Redesigning a nanobody against a Colletotrichum hemoglobin

The starting design was a nanobody modelled against a mostly helical face of a bacterial-type hemoglobin from Colletotrichum, which it met with its three CDR loops and part of its framework. The structures and outcomes described here were all computed, and only experiments could confirm them.

Target sequence: MAAEAADASVAHDSHPSPASARHEIEAVSAEKMAIIHATAPLLKENAMTITMSFYHSMKDVYPELVAKFARQPRQLSTAILAYCQLLDDPPKLMRGVERIAQIHVDAEITPDLYRLVGAGFVEAVGKVLGDEATDEVLGAWDDAFRVLSDVLIAREKQIYAQAQVTKSVGEN

Starting nanobody: QVQLVESGGGLVQAEGSLRLSCLVSGDIFAISIMGWYRQAPGKQREFVARIFFSNHTHYADSVRGRFTISKDNSKKTLYLQMGSLQPEDTAVYYCRLIPSDAYWGQGTQVTVSS

Predicted starting complex, target first:
């Protein structure tokens, strides 16, 4: 009875802010996750070809990216395939995300680069798989990559913010 | 917010030509996978053509060689040049951006008379 009056005053300190409108990364639907799991073996069979098609498409737009990753051509598609399949297993996903996010921060990877890589990857899937790459397949993998990217970007923002706090304290 | 507006449909005789346009509002045009789809009366909506980020294209077998998909990034406009039209090409034609199901246009009617 008396506790209700105290809770009313505390509630005003937690009123919504612009950040709270984006408090969760939208998950990939169960239907799309089923498509991801069903088509992953086909993409895996073609992983090298998909990666080569990706780099071929990207060489005119982002040649420094091509030069950086061409030494390990299977690594890009293999990583995308593995982590997109983990979007329905958050604990396992997040163990890999922490390491990748740190590597990307160290390499100064930007959020805009994720969208470009995603567009290029889905295009490579479409080119290599032809008729097997239906709208539903392309849409599922595009959405999966977008969600994976959002998870990575969110973690990278935290790492950047922690580095700025550490830098400010260390300089004083 | 993305909005799609199709135009260029109409009535045309068999073996004729039409050019469809889809004006896209928003800044995602240049990097989006875009496509044309059609729905004939009593049928499910079907794929017609797709254009990718790098301008690579893919066509349904039924339209390959007769239709050409293209885009103009400066005008944020997707095109479908349709040639050698047949009565079975009669449908409402829709443009779409992938991956969002919410990014369909209203459609434009194409009617091919024999």
């Amino acid at each position: 009875m008396a506790a209700e009056a105290a809770d009313a005053s505390v509630a005003h300190d937690s009123h919504p802010s612009p950040a709270s409108a984006r408090h969760e990364i939208e998950a990939v639907s169960a239907e799309k996750m089923a498509i991801i799991h069903a088509t992953a073996p086909l993409l895996k069979e073609n992983a090298m070809t998909i990666t080569m098609s990706f780099y071929h498409s990207m060489k005119d737009v982002y040649p420094e990216l091509v030069a950086k990753f061409a030494r390990q051509p299977r690594q890009l598609s293999t990583a995308i395939l593995a982590y997109c399949q983990l979007l329905d297993d958050p604990p396992k996903l997040m163990r890999g995300v922490e390491r990748i996010a740190q590597i990307h921060v160290d390499a100064e990877i930007t959020p805009d680069l994720y969208r470009l890589v995603g567009a290029g990857f889905v295009e490579a899937v479409g080119k290599v798989l032809g008729d097997e790459a239906t709208d539903e397949v392309l849409g599922a993998w595009d959405d999966a990559f977008r969600v994976l990217s959002d998870v990575l970007i969110a973690r990278e923002k935290q790492i950047y913010a922690q580095a700025q706090v550490t830098k400010s304290v260390g300089e004083n | 917010q993305v909005q799609l507006v199709e135009s260029g449909g109409g009535l045309v005789q068999a073996e004729g030509s039409l050019r469809l346009s889809c004006l896209v509002s928003g800044d995602i045009f240049a990097i989006s996978i875009m496509g044309w789809y059609r729905q004939a009366p009593g049928k499910q909506r079907e794929f017609v053509a797709r254009i990718f980020f790098s301008n690579h294209t893919h066509y349904a077998d039924s339209v390959r060689g007769r239709f050409t998909i293209s885009k103009d990034n400066s005008k944020k406009t997707l095109y479908l040049q349709m040639g050698s039209l047949q009565p079975e090409d009669t449908a409402v034609y829709y443009c779409r951006l992938i991956p969002s199901d919410a990014y369909w246009g209203q459609g434009t009617q194409v009617t091919v008379s024999s």

Residues are numbered sequentially along each chain, with no antibody numbering scheme. In CDR2, F52 lay against the target's E123 and G126, F53 sat in a largely nonpolar patch, and S54 hydrogen bonded to the target's E123. H56 rested on the target's K127, and H58 reached its G130 and D131, an acid that also lay close to the nanobody's D61. The target's D135 formed salt bridges with the nanobody's R50 and R96 and a hydrogen bond with its Y37. From CDR1, I31 and I33 touched the target's R115 and V122, respectively, while P99 in CDR3 met its D142. Each candidate was built on the current lead and compared with it.

The first candidate carried F53H. The phenylalanine had packed against the target's M58, V61, L116, A119 and E123, with a backbone hydrogen bond to E123. The change was predicted to destabilize the complex, and the starting design remained the lead. No reliable pose emerged, but a polar imidazole was probably a poor match for such greasy surroundings.

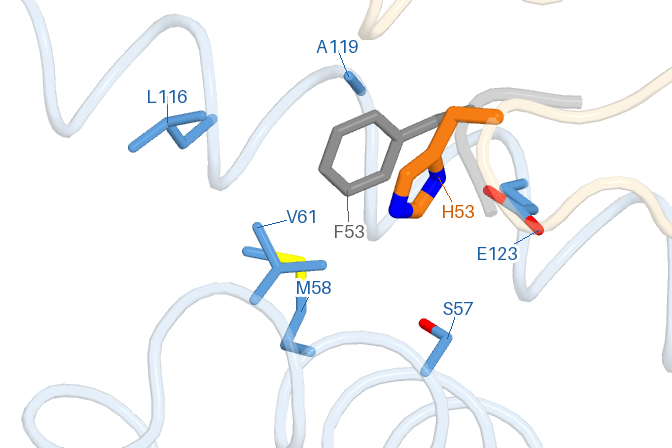
F53H beside S57, M58, V61, L116, A119 and E123, with the old side chain gray, the new one orange and target residues blue, as in the other close-ups. Throughout, dashed lines are the polar contacts of just the one model drawn; the text counts only contacts that most of the models share.

The next candidate paired F53M, at that same patch, with N55G, at a CDR2 asparagine that had no steady hold on the target. It came out ahead in the prediction and became the current lead. M53 packed against the target's M58 and A119, while G55 made no lasting contact. A flexible nonpolar chain may have fitted the patch more comfortably, or glycine may have eased the turn of the loop; the two contributions could not be separated.

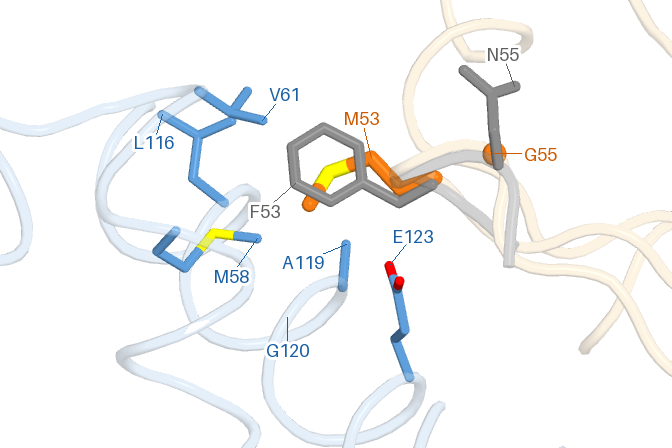
F53M and N55G, with target residues M58, V61, L116, A119, G120 and E123.

F52L replaced a ring that, in this lead, lay across the target's E123, G126 and L138. By the model, this candidate was far less likely to bind, and it was set aside. It could not be placed on the target with confidence. A helical glycine such as G126 leaves a flat stretch of exposed backbone, which an aromatic ring probably covered better than a branched leucine could.

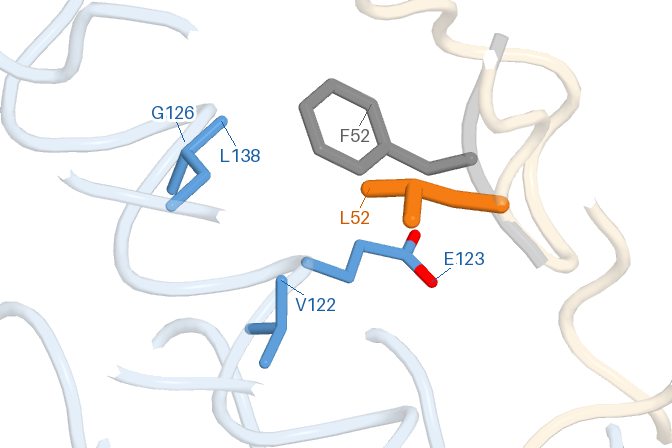
F52L, with target residues V122, E123, G126 and L138.

In CDR3, P99Y changed a proline that only grazed the target's D142. The prediction was essentially level, and the lead kept its proline. Tyrosine likewise just brushed D142, and the nanobody's F52 lost its contact with the target's G126. The larger side chain apparently found nothing further to hold.

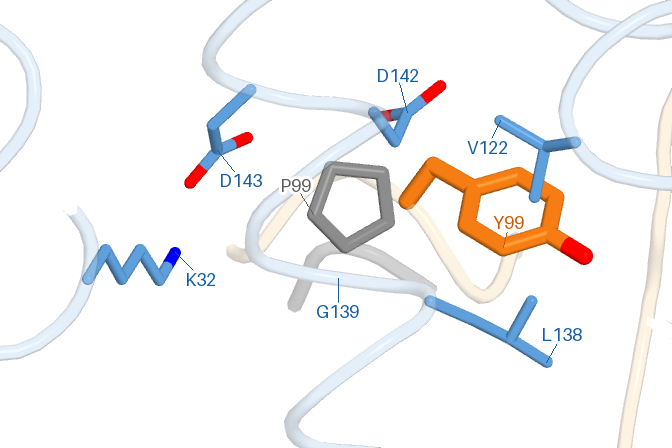
P99Y, with target residues K32, V122, L138, G139, D142 and D143.

F52T put a small, polar residue in place of the ring covering the target's E123, G126 and L138. It was far inferior by the score and was dropped. As with leucine, there was no dependable pose, which strengthened the inference that this site needed a broad, flat side chain.

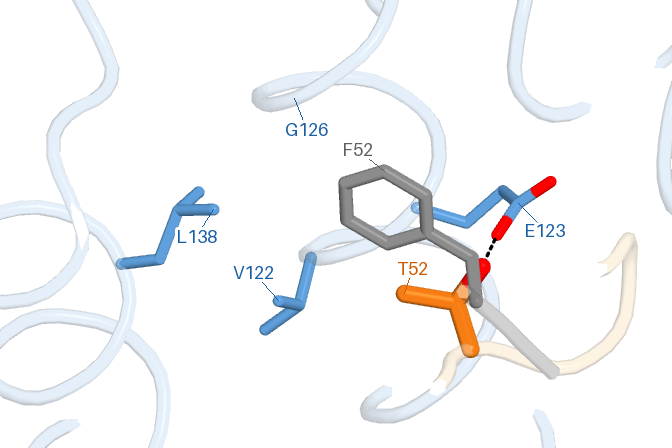
F52T, with target residues V122, E123, G126 and L138.

S54G removed the side chain of a serine that hydrogen bonded to the target's E123 through both its backbone and its hydroxyl. The change was predicted to destabilize the complex severely, so the serine stayed. The model did not settle on a binding arrangement. Losing the hydroxyl would have cost a bond to the carboxylate, and a second glycine next to G55 may also have left the loop too loose.

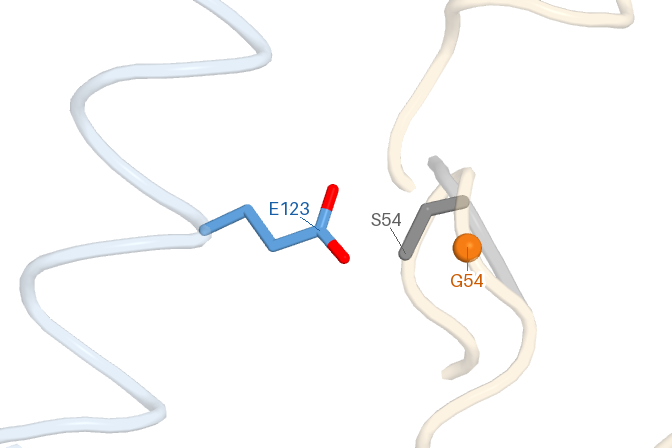
S54G, with target residue E123.

S54P exchanged the same serine, with its double hold on the target's E123, for proline. This candidate fell far behind in the prediction and was discarded, again without a trustworthy pose. Proline has neither a hydroxyl nor a backbone NH, so it presumably could donate neither hydrogen bond, and its ring may have distorted the turn.

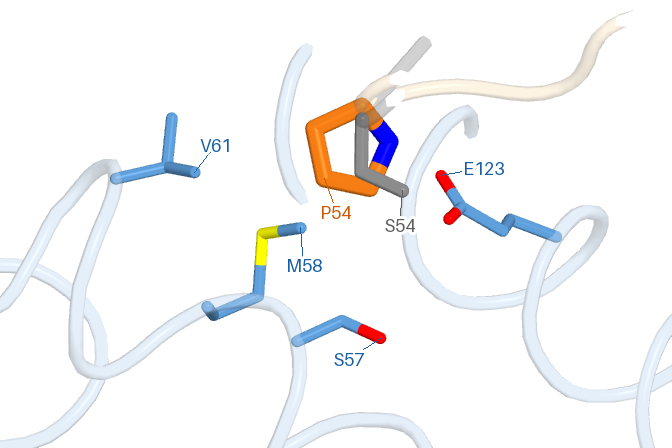
S54P laid onto the earlier design's pose, with target residues S57, M58, V61 and E123.

R50K and I98G were made together. R50, in CDR2, had a salt bridge to the target's D135 and packed against its L138, which I98 in CDR3 also touched. The pair scored about the same as the current lead and was not kept. K50 preserved the salt bridge, but neither new residue held L138. The nanobody's P99 picked up that contact, while its I33 lost the target's V122. Retaining the charge pair and some cover over L138 may have been enough.

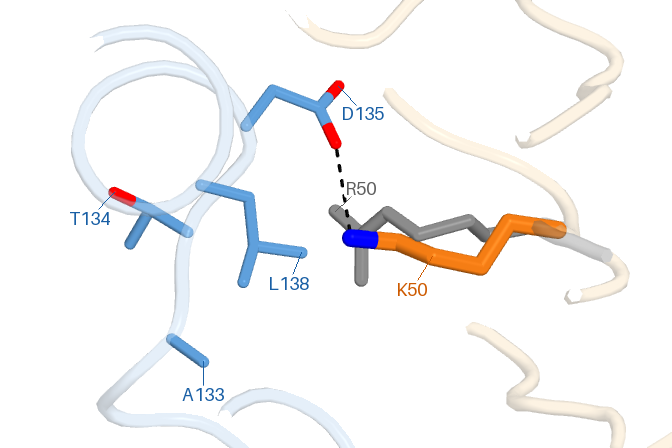
R50K, with target residues A133, T134, D135 and L138.

Another candidate combined M53L with R96N. The methionine had rested on the target's M58 and A119, whereas R96 in CDR3 no longer made a steady contact in this lead. The model judged binding much less likely, and both changes were rejected. No convincing pose was found. Branched leucine may have fitted the patch poorly, or R96 may have supported CDR3 or supplied useful charge near this acidic surface, but neither change was tested alone.

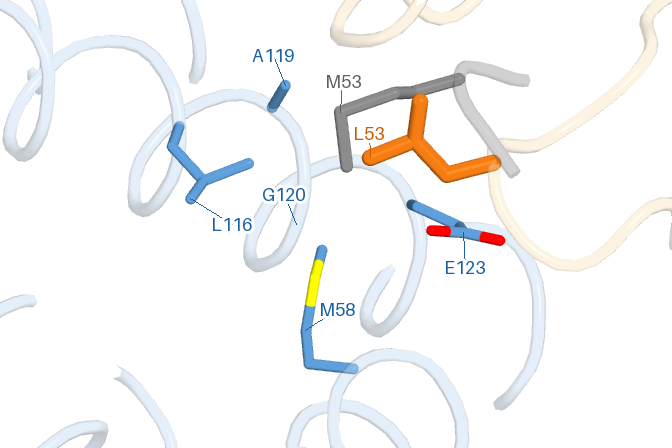
M53L, with target residues M58, L116, A119, G120 and E123.

S54T added a methyl group to the serine that bonded to the target's E123. It was predicted to stabilize the complex, and this candidate took over as the current lead. Threonine kept both hydrogen bonds and also packed against E123. Set beside glycine and proline, it suggested that the position needed its hydrogen bond donors and could profit from a little more bulk.

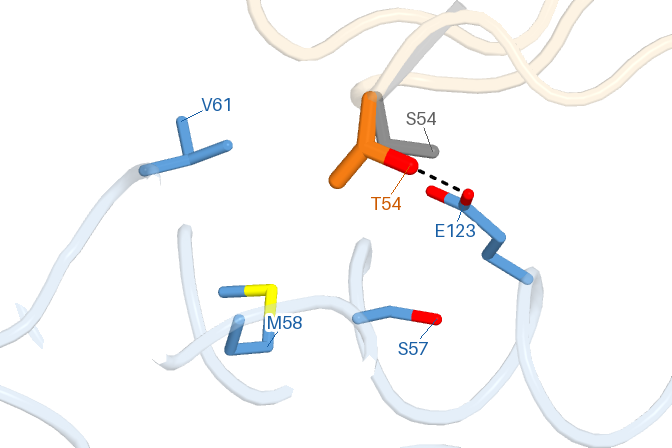
S54T, with target residues S57, M58, V61 and E123.

F52L was then combined with I98S, replacing the ring over the target's E123, G126 and L138 along with an isoleucine that also touched L138. The candidate came out far behind in the prediction and was not pursued. Its pose was uncertain. F52L had already done comparable damage alone in the earlier lead, so it was the likelier cause, and the effect of I98S remained unknown.

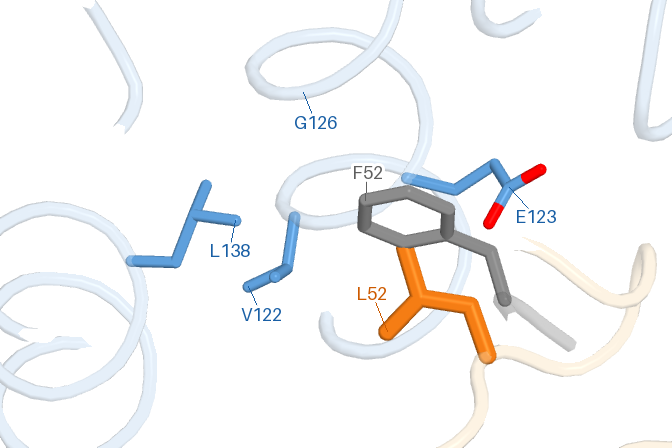
F52L, with target residues V122, E123, G126 and L138.

H56Y changed the CDR2 histidine that leaned on the target's K127. This candidate was superior by the score and became the current lead. Tyrosine packed against the same lysine, so the contacts alone did not explain the gain. Its larger ring may have covered more of the lysine's aliphatic stem or interacted more favorably with its positive charge.

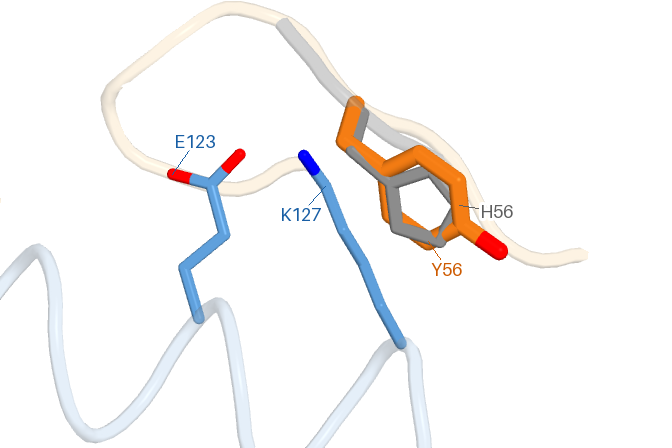
H56Y, with target residues E123 and K127.

S100N altered a CDR3 serine with no regular partner on the target. Predicted binding hardly moved, and the lead was unchanged. Asparagine found no partner either, as might be expected for a mild polar exchange away from the contact surface.

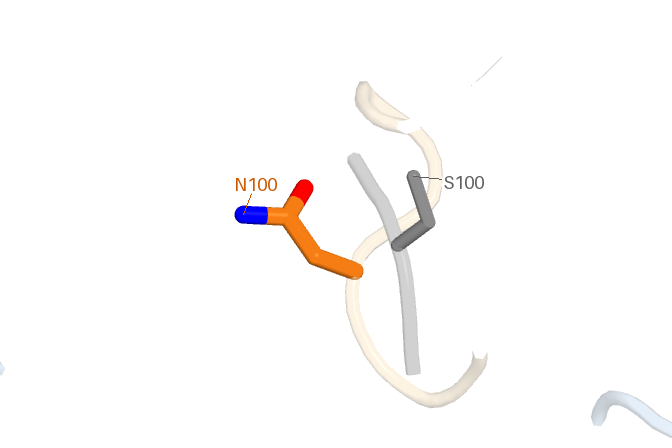
S100N, with no target residue close enough to be drawn.

P99R replaced the proline, which by then packed against the target's G139 and D142. The model rated this candidate about even with the lead, and it was not adopted. Arginine formed a salt bridge with D142 and packed against both D142 and the target's R146, while the nanobody's Y56 gained contact with the target's E123. Repulsion from the nearby R146 may have cancelled the benefit of the new charge pair.

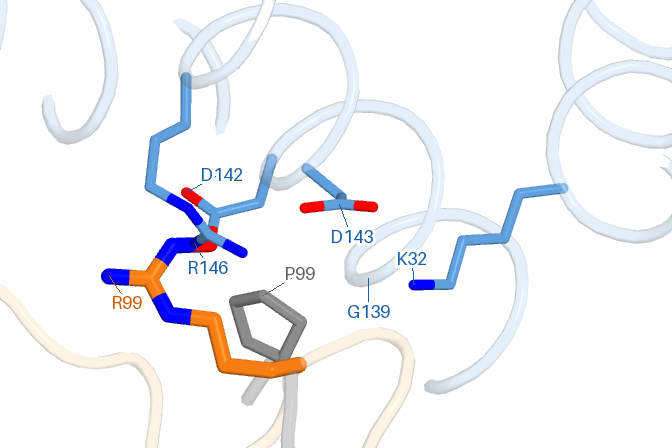
P99R, with target residues K32, G139, D142, D143 and R146.

R50F and Y56R came as a pair, replacing the arginine that engaged the target's D135 and L138 and the tyrosine on its K127. Together they were predicted to destabilize the complex greatly, and neither was retained. The model gave no credible pose. Phenylalanine could not form the salt bridge to D135, and arginine would have brought a positive charge up to K127, so either or both could have been responsible.

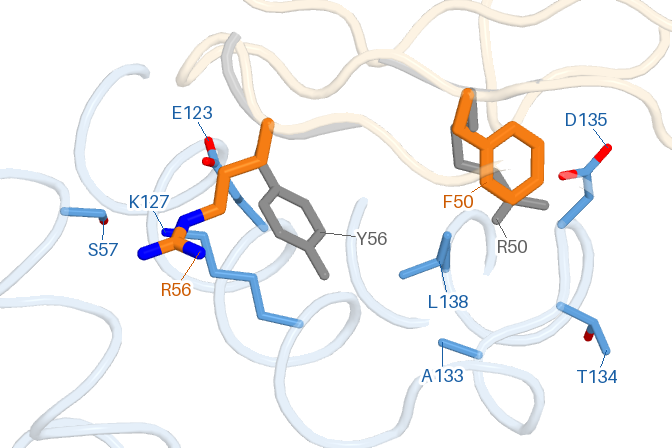
R50F and Y56R laid onto the earlier design's pose, with target residues S57, E123, K127, A133, T134, D135 and L138.

Y56L swapped the ring on the target's K127 for an aliphatic side chain. This candidate was much less likely to bind, by the model, and tyrosine stayed. Leucine still touched K127, but the nanobody's M53 lost contact with the target's Y62, and its H58 lost both its hydrogen bond and its packing with the target's D131. A ring at position 56 may therefore have helped seat the whole loop.

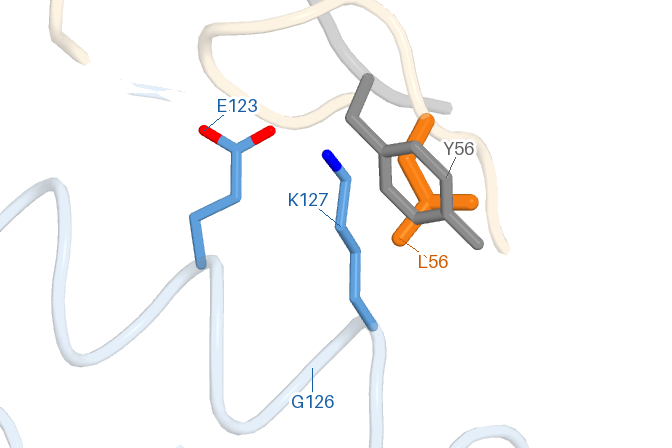
Y56L, with target residues E123, G126 and K127.

In CDR1, I31M changed the isoleucine that touched the target's R115. The prediction showed no real difference, and the lead kept its isoleucine. Methionine reached the target's L116 as well as R115, but this extra contact, probably peripheral, brought no evident benefit.

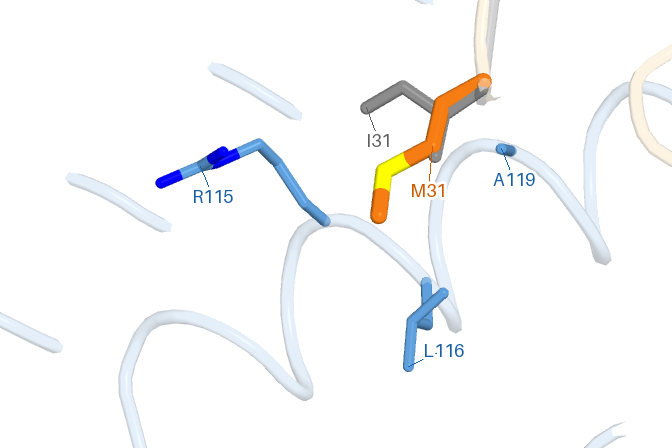
I31M, with target residues R115, L116 and A119.

The best design overall carried F53M, S54T, N55G and H56Y, all in CDR2. It came out far ahead of the starting design in the prediction, with a confidently modelled interface.

Final nanobody: QVQLVESGGGLVQAEGSLRLSCLVSGDIFAISIMGWYRQAPGKQREFVARIFMTGYTHYADSVRGRFTISKDNSKKTLYLQMGSLQPEDTAVYYCRLIPSDAYWGQGTQVTVSS

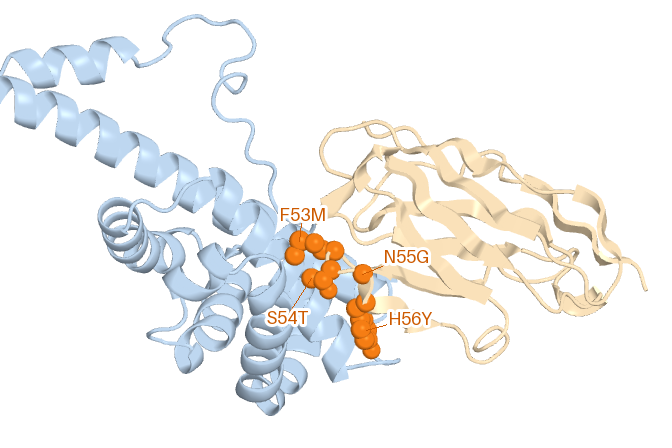
The whole final complex, with the target pale blue, the nanobody pale orange and the side chains that differ from the start as orange spheres.

The predictions favored a binder whose CDR2 fitted closely along the target helix bearing A119, E123, G126 and K127. They favored phenylalanine at nanobody position 52, over the target's E123, G126 and L138, and a nonpolar residue at 53, where methionine, introduced together with G55, ended up against its M58, Y62 and A119. Position 54 did best with threonine, offering both a backbone NH and a hydroxyl to the target's E123, and position 56 with tyrosine against its K127. Around this core, the nanobody's Y37 and a positive residue at 50 held the target's D135, H58 bonded to its D131, and D101 formed a salt bridge with its K32, although of these only position 50 was varied.

The changes to avoid, by the model, were leucine or threonine at 52, histidine at 53, glycine or proline at 54, and leucine at 56, along with the pairs M53L with R96N and R50F with Y56R. Nanobody positions 31, 99 and 100 tolerated the changes tried but gained nothing, even where a new contact or salt bridge appeared.